# Redesigning a minibinder against a YbaK domain protein

The target is a bacterial YbaK/aminoacyl-tRNA synthetase-associated domain-containing protein.

Target sequence: MKGEKMNSYEEVEKKLRDLNINFEIVEHEPALTIEQADKFIEGIEGIRTKTMFLTNKKKKNFYLVIMDEAKRLDIDYFKNIVEEKQIKMASEDTLYEKMMLLPGVVSPFGLMNNLDKDVKVYIDIEIMSEKRMTFHPNTNEKTIFISKEDLIIFLNDIGYQVNIIQL

Starting binder: DLDDIYDRLRRLRRRLASSSSSDDDRAEFRAEFRELLRENRERNLRIVKLYKSLPDGSEDREELREELRRAQQKLVKLYFEFFKELDKR

Predicted structure:
């Protein structure tokens, strides 16, 4: 490949519209911190989430974990659930290779360019109690608000089964 | 401990099903459900801590792993039963 195309928000929007999925977009300055991102969308209904891209030691298995942005993932707990001896954040190079994303904009929408379909998706049950979730949809200059049901429809459509568990 | 939390979740869902439900009542049911989820997470973290204190490959360690897996499946079922009932309104 002479150059790799990053996942773009425009491709996300097109896919969601093709699936007749409702969503709300807030455009803002680049969100460089959690406090900044929260300020940009203050008062709008939707649970603030973070998305973590993880791998095992051998870099053979890949995991995308979606949870409340204020919550800390317990790695020892998670590796037990997925039956791994070691779990770590994937490197920036691995993130780009698998999802065509830079750090800071990781979201489930990056899976549109995971050609190997080798990422296992986990959603913390605690964010499933809210009507809508928020993400940076392949950019830190927008926040997307999408229902939990429509997120699952999107993920299923692009080839991923969602694992809902308590993290 | 686990059975107590799940019994409380089942009772909460039955209370929701039998309520005449105002918006305030539904918010209270959601808040009570969130608290039970928090309690269950603390329990699961304690199970993992105990699990890690046991030798690799031991029968007791595998039994705790299976207990955690079954607990996750049960919680997911109760979660969706609760929200199915909540969404009837």
């Amino acid at each position: 490949m002479k150059g790799e195309k990053m996942n773009s928000y425009e491709e996300v929007e097109k896919k969601l519209r093709d699936l007749n999925i409702n969503f709300e977009i807030v455009e803002h300055e680049p969100a460089l911190t959690i406090e900044q991102a929260d300020k940009f969308i203050e008062g709008i209904e939707g649970i603030r989430t973070k998305t973590m891209f993880l791998t095992n030691k051998k870099k053979k298995n890949f995991y995308l974990v979606i949870m409340d942005e204020a919550k800390r993932l317990d790695i020892d707990y998670f590796k037990n659930i997925v039956e791994e001896k070691q779990i770590k954040m994937a490197s920036e190079d691995t993130l780009y290779e698998k999802m065509m994303l830079l750090p800071g904009v990781v979201s489930p929408f990056g899976l549109m360019n995971n050609l190997d379909k080798d990422v296992k998706v986990y959603i913390d049950i605690e964010i499933m109690s809210e009507k809508r979730m928020t993400f940076h949809p392949n950019t830190n200059e927008k926040t997307i608000f999408i229902s939990k049901e429509d997120l699952i429809i999107f993920l299923n459509d692009i080839g991923y089964q969602v694992n809902i568990i308590q993290l | 401990d686990l059975d107590d939390i799940y019994d409380r979740l089942r009772r909460l869902r039955r209370r929701l099903a039998s309520s005449s439900s105002s918006d305030d009542d539904r918010a209270e049911f959601r808040a009570e459900f969130r608290e039970l989820l928090r309690e269950n997470r603390e329990r699961n973290l304690r199970i993992v801590k105990l699990y890690k204190s046991l030798p690799d490959g031991s029968e007791d360690r595998e039994e705790l792993r299976e207990e955690l897996r079954r607990a996750q499946q049960k919680l997911v079922k109760l979660y969706f039963e609760f929200f199915k009932e909540l969404d009837k309104r």

Every structure and binding outcome here is a computed prediction, and nothing has been measured.

1. Problem: Is the R41->K candidate worth synthesizing if my goal is tighter binding? Solution: Likely yes, as predicted binding improves. On the binder's second helix, R41 lies against the target's Q166, L167 and positively charged K71. The shorter lysine keeps a hydrogen bond to the target's L167 backbone and rests on its Y77, clear of K71. That shift may suit this particular interface. The candidate becomes the template, the design that further replacements build on.

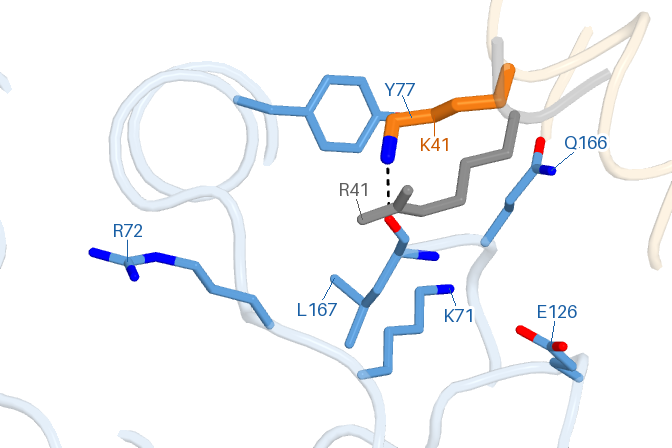
R41->K, with the old side chain in gray, the new one in orange and target residues, including K71, Y77 and L167, in blue. Each close-up shows one of several predicted models, with close polar atoms joined by dashes; the discussion ignores those that don't recur across predictions.

2. Problem: Does R30->L make the binder less effective? Solution: Yes, it is predicted to bind less well. R30, on helix 2, hydrogen-bonds to the backbone of target S129, whereas leucine finds no lasting partner. Salt bridges from binder R65 to target E83 and binder D87 to target K148 also disappear, so the cost may arise elsewhere in the interface. The template keeps R30.

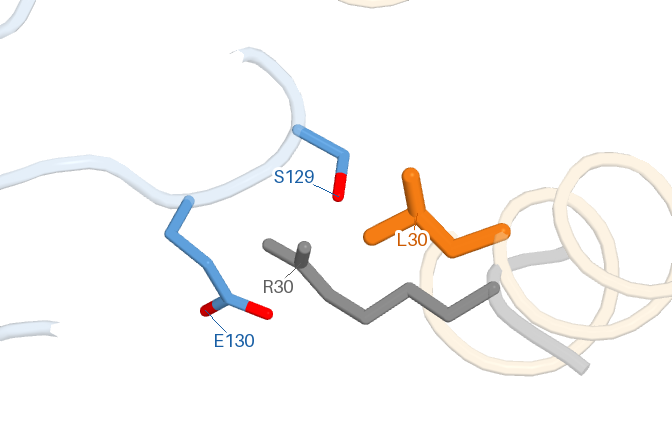
R30->L beside target S129 and E130.

3. Problem: Tighter or looser binding after K41->M/F83->M? Solution: Looser, in the prediction. M41 touches target Y77, Q166 and L167, but its side chain cannot donate lysine's hydrogen bond. On helix 3, F83 only grazes target K148, while M83 settles against target S129. The missing bond may matter, as may a lost salt bridge to target E83, but neither replacement can be blamed alone. Both are dropped.

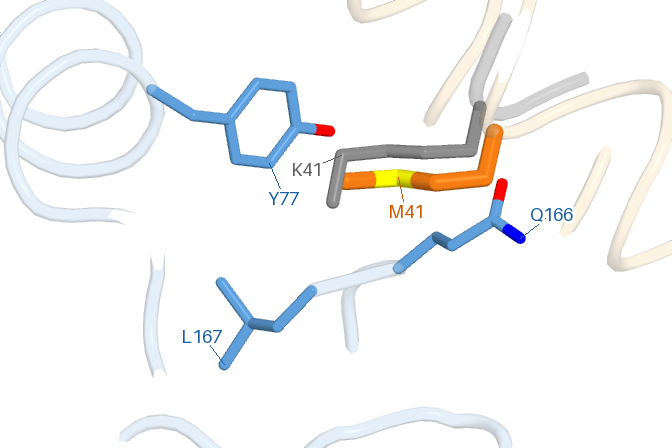
K41->M with target Y77, Q166 and L167.

4. Problem: Would you say Y79->K/F80->E pushes affinity up or down? Solution: Predicted affinity goes sharply down. In the template's third helix, Y79 covers target I125 and M128 and hydrogen-bonds to target K148 and the M128 backbone, while F80 meets target I164. The candidate cannot be placed reliably on the target, plausibly because burying charges against this greasy patch is costly. The template stands.

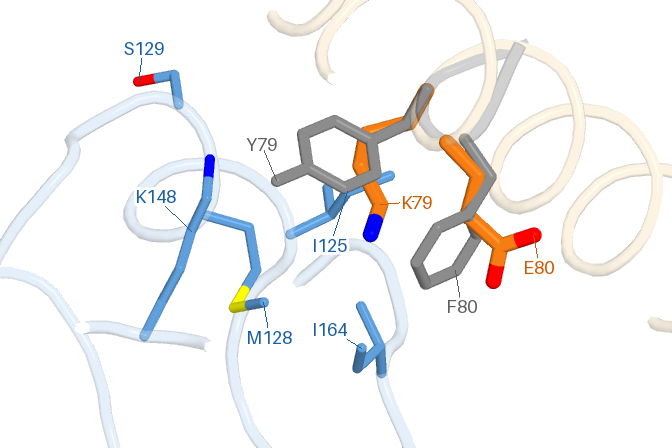
Y79->K/F80->E near target I125, M128, K148 and I164.

5. Problem: Is F83->W/L86->F worth making for a tighter binder? Solution: Probably not, since predicted binding looks unchanged. The larger W83 leans on target S129 instead of brushing K148, and binder position 86 makes no stable contact as either residue. Binder Y79 exchanges hydrogen-bond partners, suggesting a rearrangement with no net benefit. Neither replacement is kept.

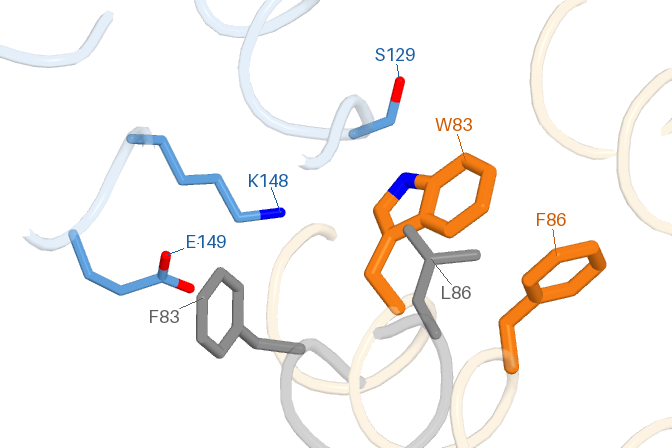
F83->W/L86->F alongside target S129, K148 and E149.

6. Problem: Does R30->M leave the binder less effective? Solution: No, it is modelled as about equally effective. Methionine gives up the hydrogen bond to the backbone of target S129 and only skims that residue. The bond therefore seems dispensable, and its loss alone cannot explain the leucine result. The template is unchanged.

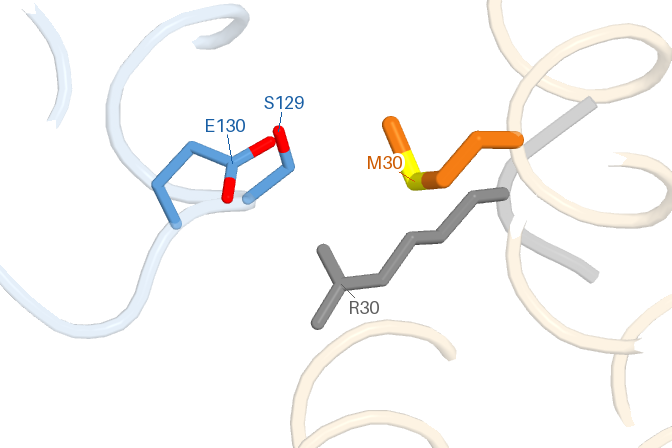
R30->M next to target S129 and E130.

7. Problem: Is binding tighter or looser with L86->Q? Solution: Looser, by prediction. Neither leucine nor glutamine at this spot late in helix 3 holds a steady contact with the target, so the contacts do not explain the decline. L86 stays.

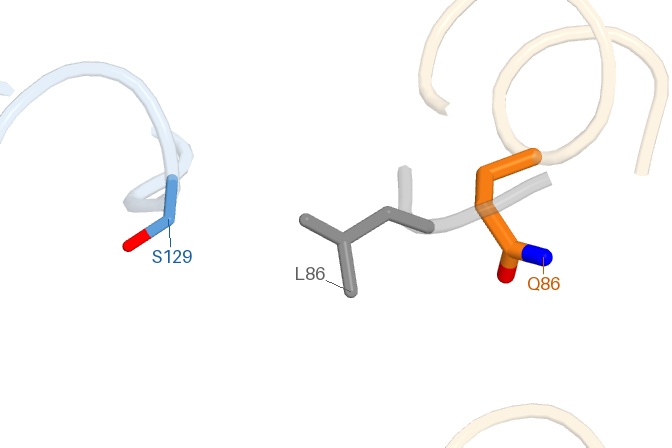
L86->Q shown with target S129.

8. Problem: Which way do you expect Q72->I/D87->Y to move affinity? Solution: Far down, the prediction says. On helix 3, Q72 hydrogen-bonds to target Y77 and the backbone of target Q166, and D87 forms a salt bridge with target K148. Isoleucine cannot make those bonds, and tyrosine lacks the charge. Either loss could explain why no trustworthy complex emerges, and the pair is discarded.

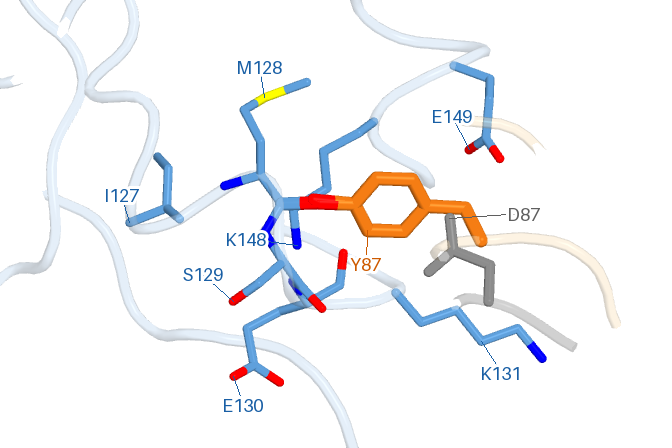
D87->Y among target residues including K131, K148 and E149.

9. Problem: Should I synthesize K41->E/K52->H if I want tighter binding? Solution: No, it is expected to bind much worse. The template's K41 bonds to the backbone of target L167, and its K52, farther along helix 2, pairs with target D76. Glutamate reverses the first charge and histidine largely removes the second. Both interactions probably suffer, though the candidate's placement is too uncertain to tell. Both lysines remain.

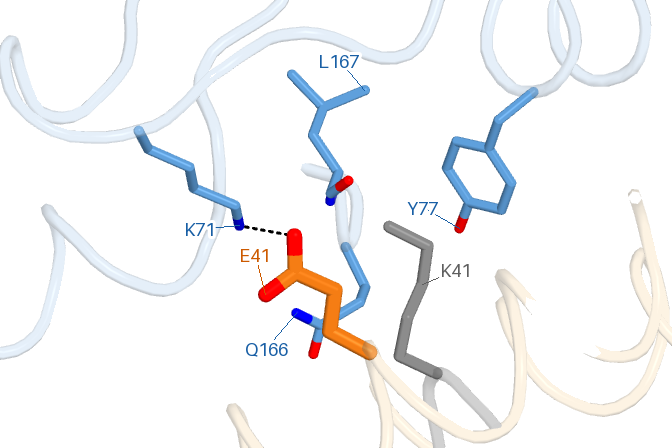
K41->E near target K71, Y77, Q166 and L167.

10. Problem: Does K41->V render the binder less effective? Solution: Yes, far less effective in the prediction, with no convincing bound arrangement. This time position 41 changes alone. Valine is short, branched and less comfortable in a helix, and it probably cannot reproduce lysine's reach to target Y77 or its bond to the target's L167 backbone. The template retains K41.

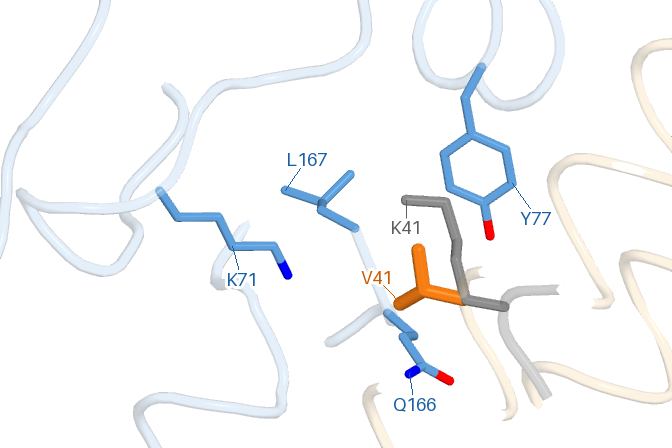
K41->V with target K71, Y77, Q166 and L167.

11. Problem: Tighter or looser after R30->K/L37->E? Solution: Looser, as modelled. K30 trades the bond to target S129 for a salt bridge with target E130. On helix 2, L37 rests against target I125 and E126, and its replacement brings a negative charge close to the target's acidic D124 and E126. Repulsion may outweigh the new bridge, although the replacements are not tested separately. Neither carries forward.

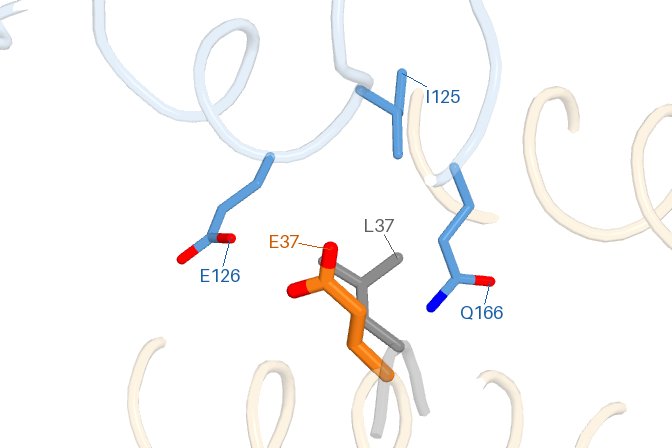
L37->E beside target I125, E126 and Q166.

12. Problem: In your view, does N44->H/L75->Y raise or lower affinity? Solution: It lowers predicted affinity. On helix 2, H44 still touches target Y77 but loses asparagine's hydrogen bond to it. On helix 3, Y75 gives up leucine's packing against target I125 and Q166. The salt bridge to target D76 also goes, suggesting that one or both bulkier side chains disturb the fit. The template stays as it is.

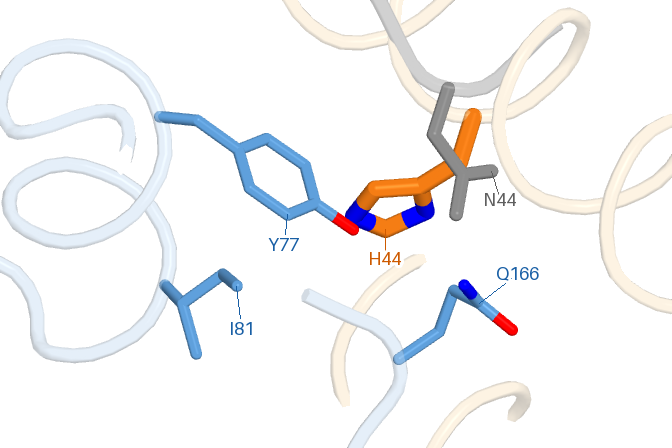
N44->H with target Y77, I81 and Q166.

13. Problem: Is L37->M/F80->L worth synthesizing for stronger binding? Solution: Likely so, as computed binding improves. M37 keeps the backbone hydrogen bond to target Q166 and contact with target E126, but leaves target I125. Where F80 meets target I164, L80 nestles against target I125 and M128, and binder V76 and F83 gain hydrophobic contacts too. A better nonpolar fit is a reasonable reading, with credit going to the pair. This is the new template.

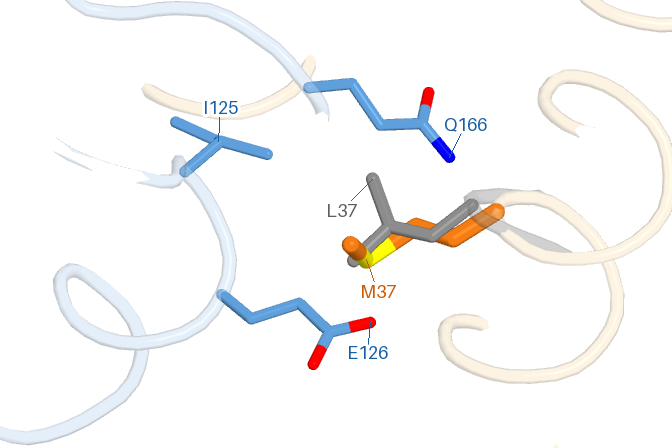
L37->M alongside target I125, E126 and Q166.

14. Problem: Does F29->L/R34->F make the binder less effective? Solution: No, it is predicted to be more effective. Neither helix 2 position has a steady target partner in the template. L29 still has none, but F34 lays its ring against target S129, and binder K41 and Q72 gain packing at the end of the target chain. The ring is the more visible explanation, though L29 could help indirectly. Both join the template.

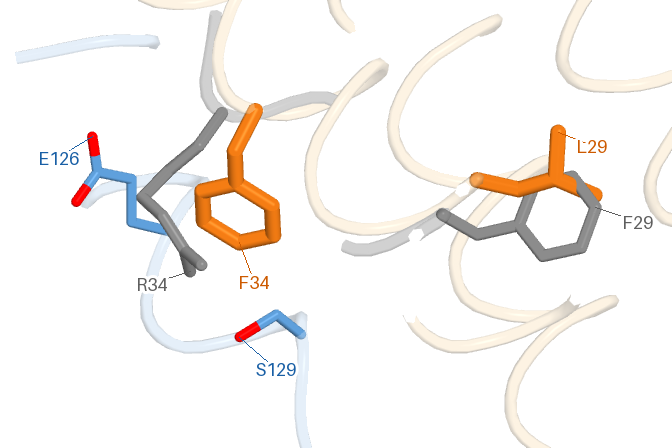
F29->L/R34->F shown with target E126 and S129.

15. Problem: Does binding tighten or loosen after F34->M/R89->P? Solution: It is predicted to loosen. M34 loses the ring's contact with target S129 and merely brushes target E126. At the binder's tail, proline removes R89's salt bridge to target E45, along with its closeness to the like-charged target K131. Either lost attraction could be responsible, and the template keeps F34 and R89.

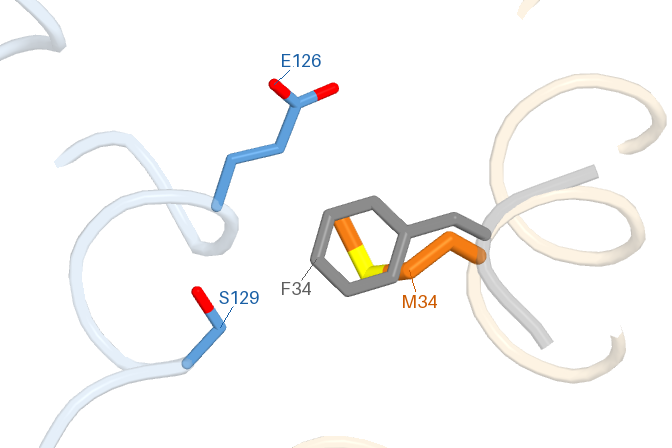
F34->M near target E126 and S129.

16. Problem: Do you think K41->R/Y79->V sends affinity up or down? Solution: Neither, it seems from the prediction. R41 preserves the bond to the target's L167 backbone but leaves its Y77 and approaches its K71. V79 still touches target I125, while losing tyrosine's packing and hydrogen bond with target Q166. Nonpolar contact may be enough at binder position 79. The candidate is not adopted.

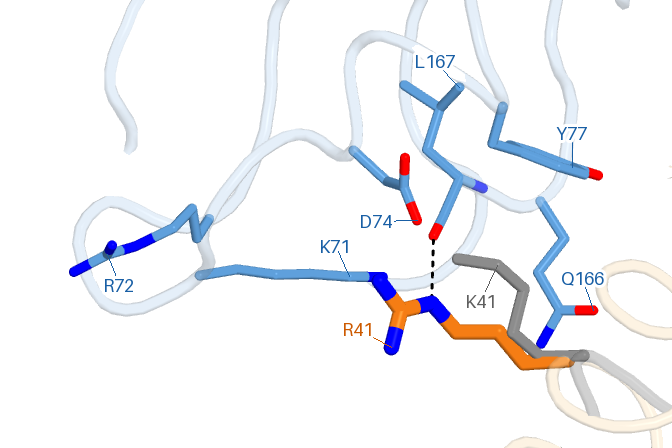
K41->R with target residues including K71, Y77 and L167.

17. Problem: Would K41->R/R70->E repay synthesis if I want tighter binding? Solution: Probably not, because modelled binding is about the same. Arginine again holds target L167, as lysine does, while sitting near target K71. Position 70 on helix 3 has no steady target contact with either charge, which may be why the reversal is tolerated. The template stands.

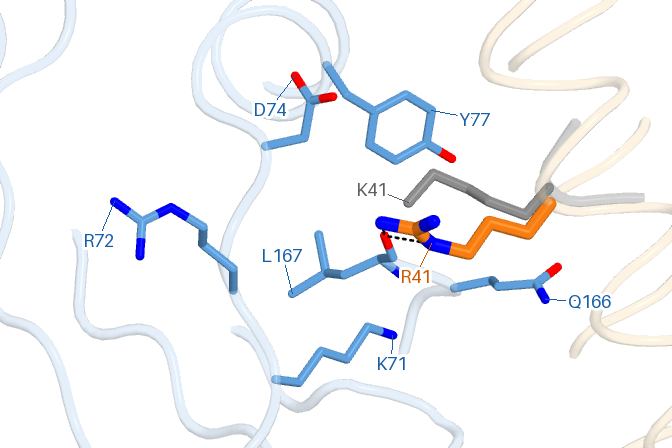
K41->R among target residues including K71, D74 and L167.

18. Problem: Does K41->R alone render the binder less effective? Solution: No, it is predicted to be about equally effective. Arginine loses contact with target Y77 and nears target K71, yet keeps the L167 backbone bond. Lysine's advantage in the first candidate thus seems to depend on the surrounding interface, and charge repulsion alone cannot explain it. K41 stays.

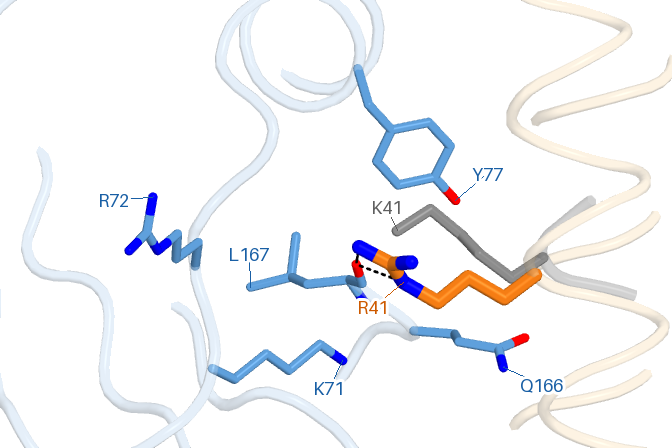
K41->R beside target K71, Y77, Q166 and L167.

The best design overall is candidate 14, which carries F29->L/R34->F/L37->M/R41->K/F80->L. It is predicted to bind far better than the starting design, and its interface is modelled with confidence.

Final binder: DLDDIYDRLRRLRRRLASSSSSDDDRAELRAEFFELMRENKERNLRIVKLYKSLPDGSEDREELREELRRAQQKLVKLYLEFFKELDKR

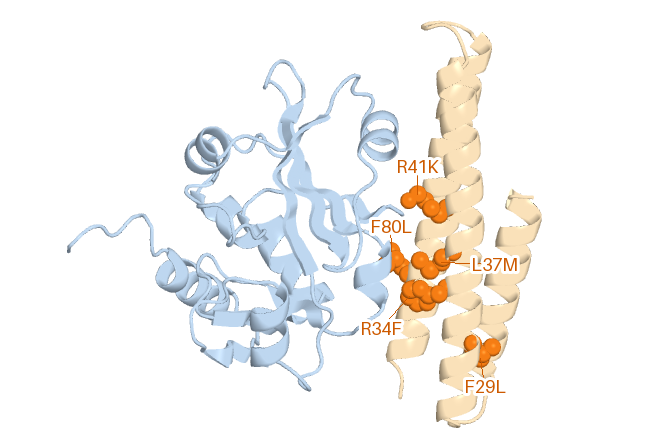
The whole final complex, with the target in pale blue, the binder in pale orange and side chains that differ from the start as orange spheres.

What does this target want from a binder? The predictions favor two helices that together engage the target's Y77 and its last residues, Q166 and L167. Binder position 41 does best with a long, positive hydrogen-bond donor, either lysine or, in the final setting, arginine. The binder's amides N40, N44 and Q72 supply further hydrogen bonds there, while its K52, R69, D87 and R89 pair with target D76, E83, K148 and E45, respectively.

Around the target's I125, M128, S129 and I164, the predictions favor largely nonpolar binder side chains: phenylalanine at 34, methionine at 37, tyrosine or valine at 79, leucine at 80 and an aromatic ring at 83. These preferences come from paired replacements, so individual contributions remain uncertain.

The predictions argue against valine at binder position 41, leucine at 30 and glutamine at 86. With less certainty about which replacement is at fault, they also discourage charges at 79 and 80, acids at 37 or 41, bulkier rings at 44 and 75, and giving up the polar side chains at 52, 72, 87 and 89.